# Substitutions in a minibinder against a maleylpyruvate isomerase N-terminal domain-containing protein

The binder covers a largely helical surface that includes the start of the target chain and mixes aromatic side chains with charged ones. The target is a maleylpyruvate isomerase N-terminal domain-containing protein from an Anaerolineae bacterium.

Target sequence: MHASDVLMYGHFTFMRTLDLVPADQRTTSGAVGYWSVKDLVAHLASFELVLVEVLQDVVTPCPTPLRDALKADGQAFNDHQVDELRNGWTYERCLEEYLAAHEQVRGLVSDLPAGLLQRTGAIPWYGAQYDLEDLIAYQYYGHKREHSGQVQTFRDRFR

Starting binder, 73 residues: MDLREEIEKIEESIRSLIKEIAETVRKIEKAMRNGDDDEEIIPSIMKLDILIELLRDMMEYLEALEKKLKKKK

None of these binders has been made or assayed, so all structures and binding effects are predictions. Each mutant derives from the template, meaning the best design so far. Substitutions are always in the binder.

## Leu54 to Gln and Arg56 to Gln

With glutamine replacing both Leu54 and Arg56 in the second helix, predicted binding is weaker. In the template, Leu54 lies against target Tyr9 and Tyr141, while Arg56 sits near the like-charged target Arg145. The mutant cannot be placed reliably, but a polar group between the rings may cost more than relieving the repulsion gains.

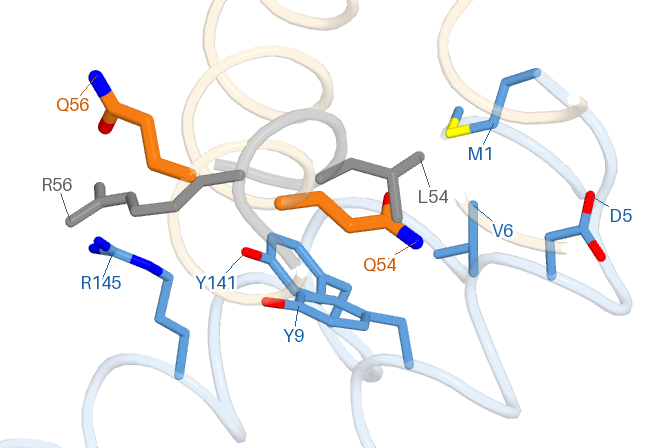
Leu54 to Gln and Arg56 to Gln near target Tyr9, Tyr141 and Arg145, with old side chains gray, new ones orange and target residues blue. Throughout, dashed lines are the polar contacts of just the one model drawn; some don't hold up in repeat predictions, and the text doesn't count them.

## Ile50 to Leu and Asp57 to Glu

Changing Ile50 to Leu and Asp57 to Glu is predicted to diminish binding. Ile50 rests on target Tyr138 and Tyr141, and Asp57 hydrogen-bonds to target Thr13 and Tyr141 while pairing with Arg145. Both second-helix substitutions preserve chemical character, yet no dependable complex emerges, suggesting that shape or reach matters at one site or both.

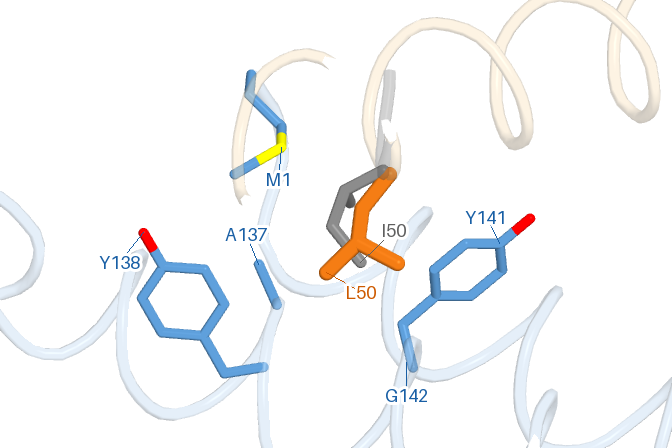
Ile50 to Leu beside target Ala137, Tyr138 and Tyr141.

## Ser13 to Asn and Leu54 to Phe

Predicted binding is weaker when Ser13 becomes Asn and Leu54 becomes Phe. Ser13, in the first helix, only grazes target Asp5, making the central Leu54 the likelier cause. A rigid ring may crowd the target tyrosines, although the mutant's position is too uncertain to show this.

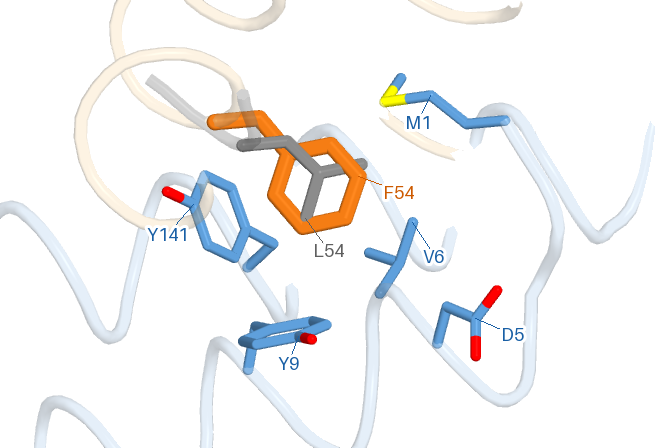
Leu54 to Phe beside target Asp5, Tyr9 and Tyr141.

## Leu54 to Ile and Arg56 to Phe

Leu54 to Ile with Arg56 to Phe gives weaker predicted binding and no well-defined complex. Isoleucine branches closer to the backbone than leucine and may fit less well against target Tyr9 and Tyr141. Phenylalanine removes a positive charge near target Arg145, but its effect cannot be separated.

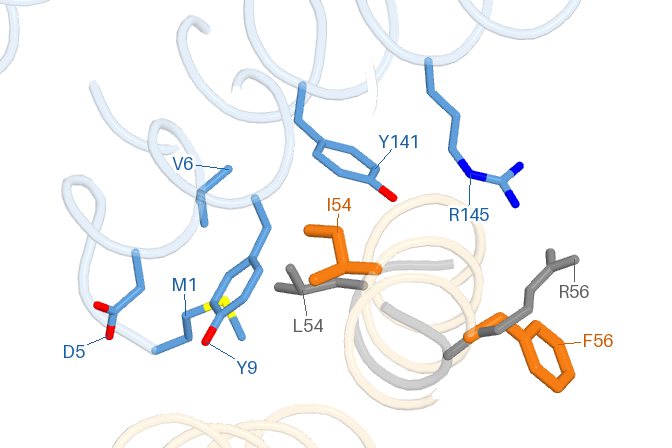
Leu54 to Ile and Arg56 to Phe near target Tyr9, Tyr141 and Arg145.

## Glu20 to Asp and Leu54 to Phe

Pairing Glu20 to Asp with Leu54 to Phe is predicted to diminish binding. From the first helix, Glu20 hydrogen-bonds to the backbone of target Met1, which a shorter aspartate might not reach. The new contacts are uncertain, as in the earlier Phe54 mutant, casting suspicion on the shared substitution.

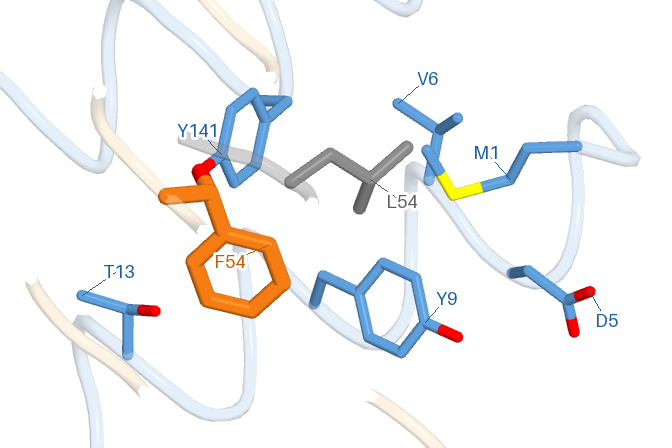
Leu54 to Phe among target Val6, Tyr9, Thr13 and Tyr141.

## Lys47 to Tyr and Leu54 to Ile

The mutant carrying Lys47 to Tyr and Leu54 to Ile has weaker predicted binding, so the starting design remains the template. Lys47, in the second helix, only brushes target Tyr138. Neither Ile54 mutant docks convincingly, which suggests that hydrophobicity alone is insufficient at position 54.

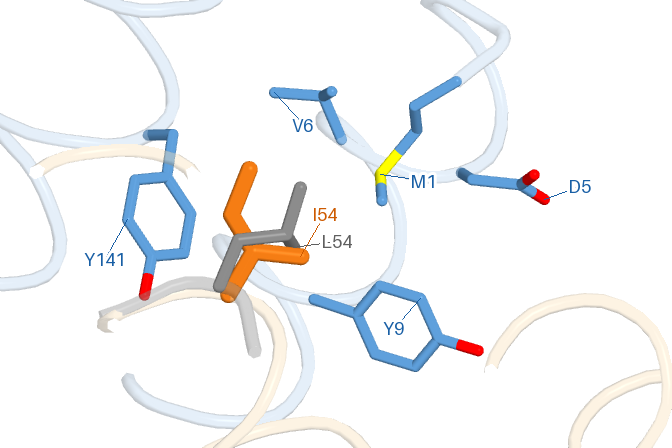
Leu54 to Ile beside target Val6, Tyr9 and Tyr141.

## Pro43 to His and Ile50 to Val

Pro43 to His together with Ile50 to Val is predicted to boost binding greatly, and this mutant becomes the template. Where Pro43 hardly reaches target Tyr138, histidine lies against it and forms a hydrogen bond. Val50 keeps both tyrosine contacts and adds target Met1 and Ala137. Further along the second helix, Leu54 gains packing with target Asp5, and Asp57 with target Tyr141. The smaller valine may let the helix settle closer while histidine anchors it, but neither can be credited alone.

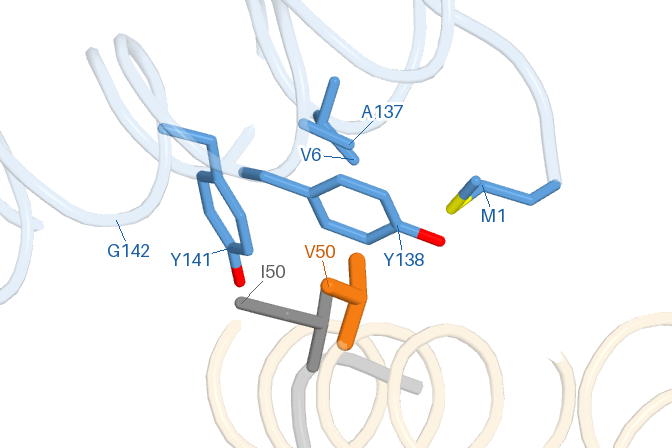
Ile50 to Val among target Met1, Ala137, Tyr138 and Tyr141.

## Lys47 to Gln and Glu60 to Asn

Predicted binding is stronger with Lys47 to Gln and Glu60 to Asn, and both are carried forward. These second-helix positions stay peripheral, with Gln47 skimming target Tyr138 and Asn60 skimming target Phe12 and Arg16. Elsewhere, Glu20 moves its hydrogen bond from target Met1 to His2, Ile10 meets target Tyr9, and Met58 leaves target Asp5. The substituted residues' own contacts do not explain the gain.

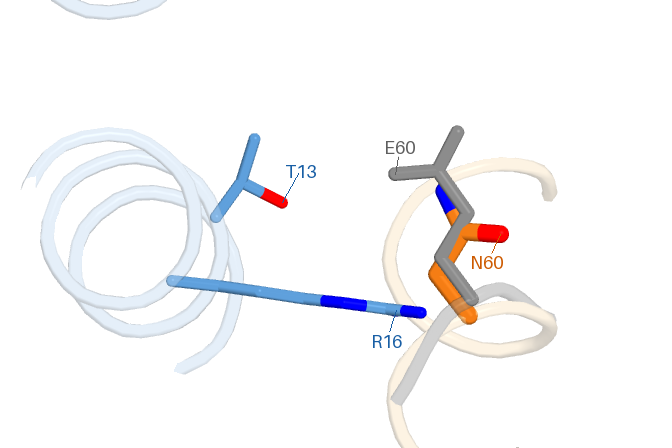
Glu60 to Asn near target Thr13 and Arg16.

## Ser13 to His and Glu53 to Ala

Substituting His for Ser13 and Ala for Glu53 is predicted to boost binding, and both enter the template. His13 makes only glancing contact with target Asp5. Ala53, in the second helix, gives up the salt bridge to target Arg145 but packs against that residue and Tyr141, keeping its backbone hydrogen bond to the tyrosine. Binder Asp57 also loses its bridge, and Asp49 takes over the arginine. A small side chain may leave room for this pairing.

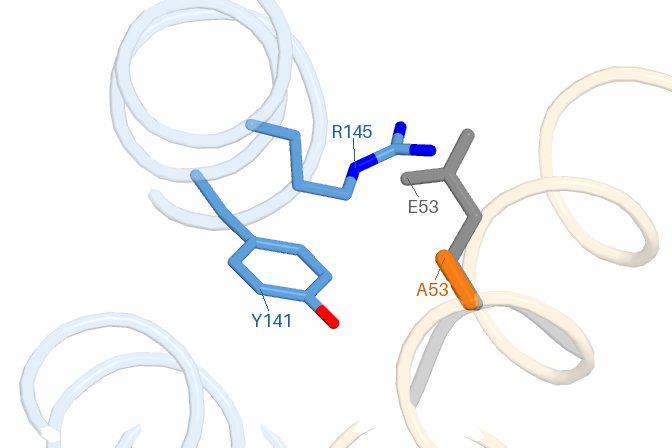
Glu53 to Ala beside target Tyr141 and Arg145.

## Glu20 to Arg and Arg56 to Leu

For Glu20 to Arg with Arg56 to Leu, predicted binding is weaker. Arg20 loses the hydrogen bond and packing with target His2. Leu56 removes the like charge near target Arg145 but finds no lasting contact, and the Asp49 salt bridge disappears. These losses plausibly outweigh any relief of repulsion.

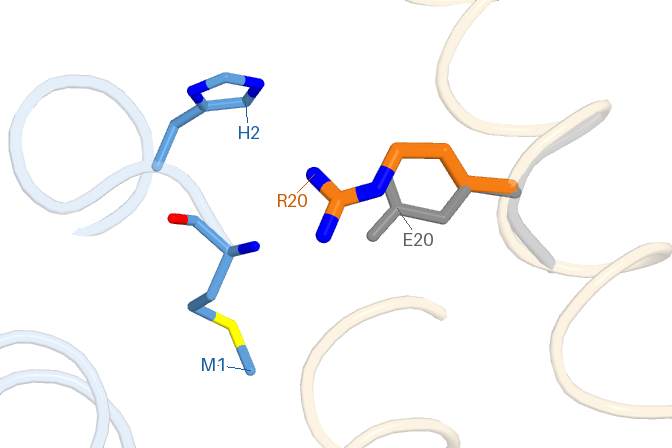
Glu20 to Arg near target Met1 and His2.

## Arg4 to Glu and Arg56 to Glu

Turning Arg4 and Arg56 into glutamates leaves predicted binding essentially unchanged, and the template is retained. Position 4, in the first helix, has no persistent target contact in either form. Glu56 and Asp57 gain salt bridges to target Arg145 as Asp49 loses its own, so the arginine may simply exchange partners without net benefit.

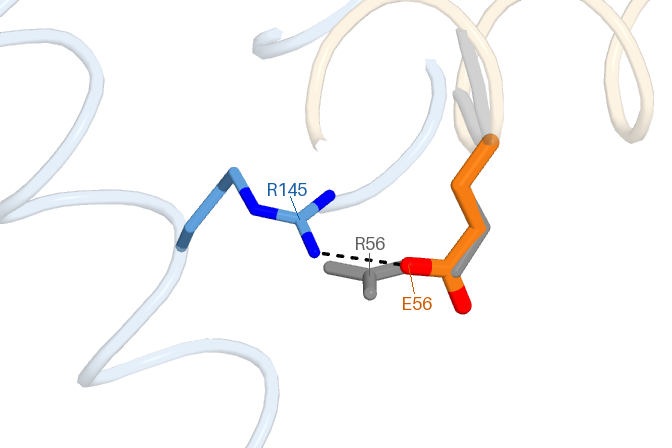
Arg56 to Glu beside target Arg145.

## Met46 to Asn and Leu54 to Met

Met46 to Asn combined with Leu54 to Met is predicted to diminish binding sharply. In the template's second helix, Met46 covers target Tyr138, and Leu54 nestles against target Asp5, Val6 and Tyr9. The mutant has no trustworthy placement. Short, polar asparagine may forfeit the first contact, and flexible methionine may fill the leucine site poorly.

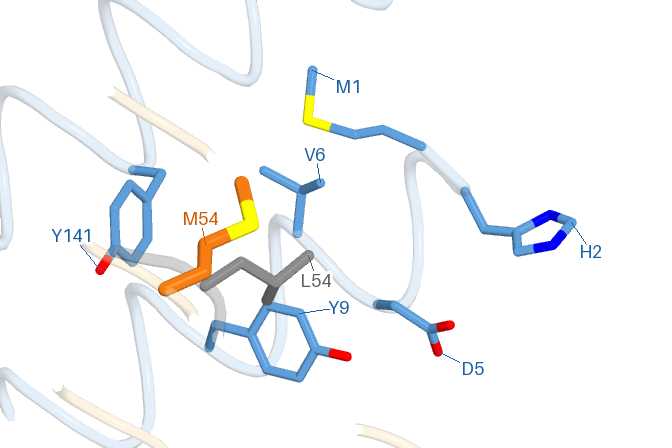
Leu54 to Met among target Asp5, Val6, Tyr9 and Tyr141.

## Gln47 to Val and Asp49 to Glu

Predicted binding is much weaker after Gln47 to Val and Asp49 to Glu. Valine, like glutamine, scarcely meets target Tyr138. The clearer change is at position 49, where glutamate keeps the charge but loses the salt bridge to target Arg145. The acid's length appears to matter, although valine may share the blame.

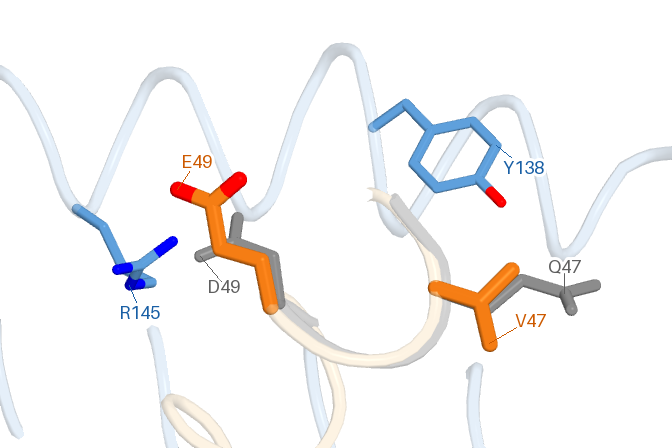
Gln47 to Val and Asp49 to Glu near target Tyr138 and Arg145.

## Asp57 to Tyr and Glu63 to Asp

Replacing Asp57 with Tyr and Glu63 with Asp makes predicted binding far weaker. Glu63, late in the second helix, only grazes target Arg16, whereas Asp57 lies on target Tyr9 and hydrogen-bonds to Thr13 and Tyr141. A bulky ring probably disrupts this compact polar site, though no reliable complex is available to confirm it.

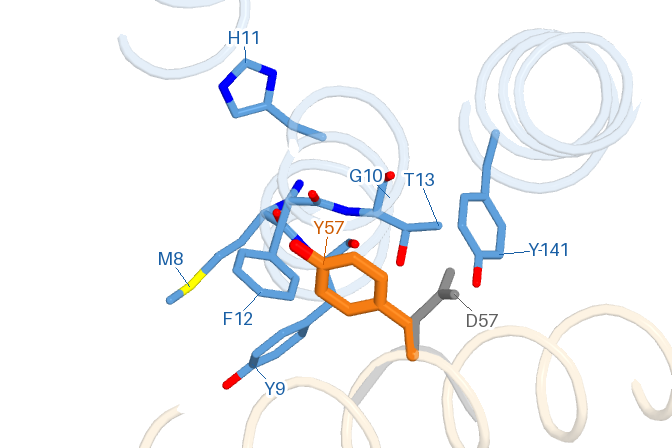
Asp57 to Tyr, laid onto the template's pose, near target Tyr9, Thr13 and Tyr141.

## Ala53 to Ile and Met58 to Lys

Ala53 to Ile with Met58 to Lys is predicted to diminish binding severely. Lys58 stays on target Tyr9 and gains a salt bridge to Asp5, but Ile53 loses the backbone hydrogen bond to target Tyr141. Target Arg145 switches from binder Asp49 to Asp57, Leu54 trades packing on target Val6 for Tyr141, and Tyr61 leaves target Met8. The larger isoleucine may displace the helix, and the new charge pairs apparently do not compensate.

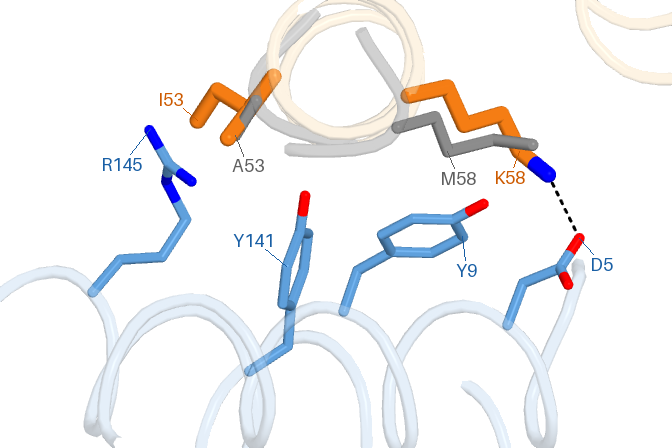
Ala53 to Ile and Met58 to Lys near target Asp5, Tyr9, Tyr141 and Arg145.

## Gln47 to Ile and Tyr61 to Met

With Gln47 to Ile and Tyr61 to Met, predicted binding is much weaker. Position 47 stays marginal. Tyr61, in the second helix, spans target Met8, Tyr9 and Phe12, but methionine misses Met8, and His43 loses its hydrogen bond to target Tyr138. New first-helix contacts with target Tyr9 and Met1 seem not to offset these losses.

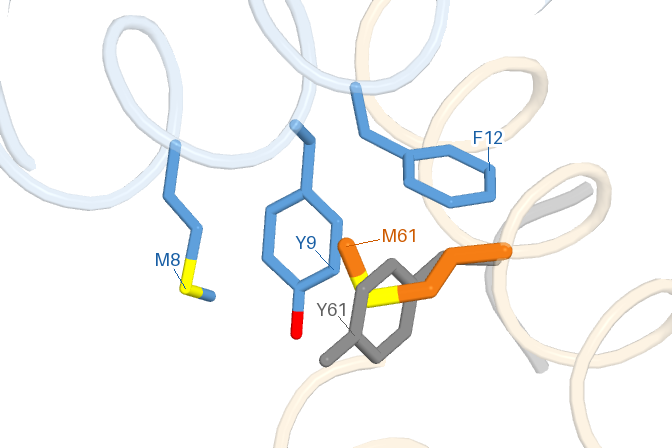
Tyr61 to Met beside target Met8, Tyr9 and Phe12.

## Glu20 to Tyr and Gln47 to Tyr

Tyrosines in place of Glu20 and Gln47 are predicted to diminish binding greatly. Tyr20 loses the hydrogen bond and packing with target His2. Tyr47 gains packing against target Met1 and Tyr138, but Met46 loses its hold on Tyr138, so the new ring may merely displace an existing contact.

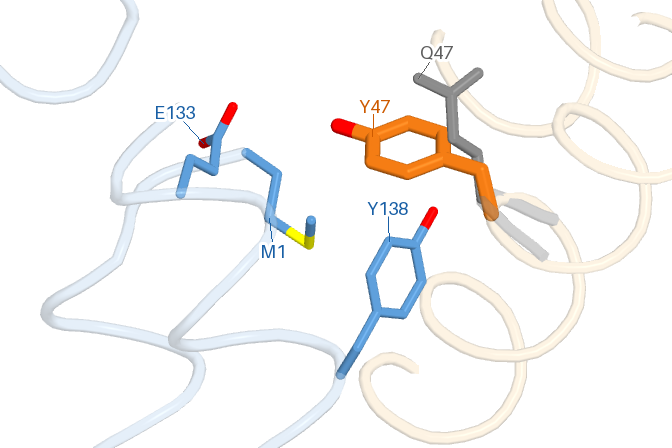
Gln47 to Tyr near target Met1, Glu133 and Tyr138.

## The final design and what the predictions favor

The best design carries Ser13 to His, Pro43 to His, Lys47 to Gln, Ile50 to Val, Glu53 to Ala and Glu60 to Asn. Its interface is modelled with confidence, and its predicted binding is far stronger than that of the starting binder.

Final sequence: MDLREEIEKIEEHIRSLIKEIAETVRKIEKAMRNGDDDEEIIHSIMQLDVLIALLRDMMNYLEALEKKLKKKK

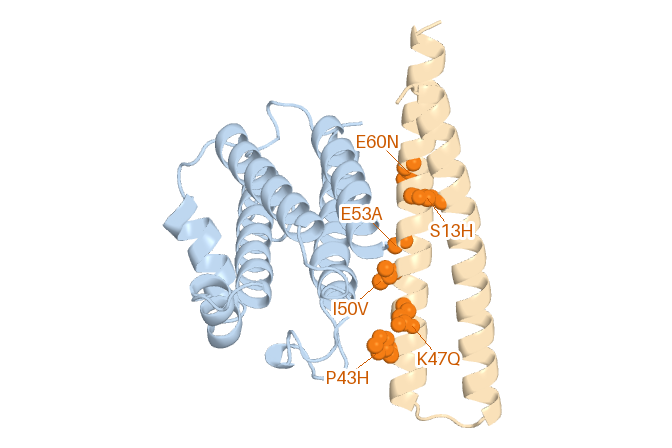
The final complex, with the target pale blue, the binder pale orange and side chains that differ from the start as orange spheres.

Because substitutions come in pairs, preferences at single positions are inferences. The predictions favor a second helix fitted closely against target Tyr9, Tyr138 and Tyr141, with small side chains at binder positions 50 and 53 and leucine at 54. On one side, His43 and Met46 engage target Tyr138. On the other, Met58 lies on target Tyr9 and the broad ring of Tyr61 extends to target Met8 and Phe12.

The favored polar contacts appear to depend on reach: aspartate at 49 for target Arg145, aspartate at 57 for target Thr13 and Tyr141, and glutamate at 20 for target His2. The predictions argue against replacing Leu54, adding bulk at 53 or 57, or treating aspartate and glutamate as interchangeable. Mutants with a new salt bridge from position 56 or 58 show no predicted gain, so preserving the fit along the tyrosines appears more useful than adding charge pairs.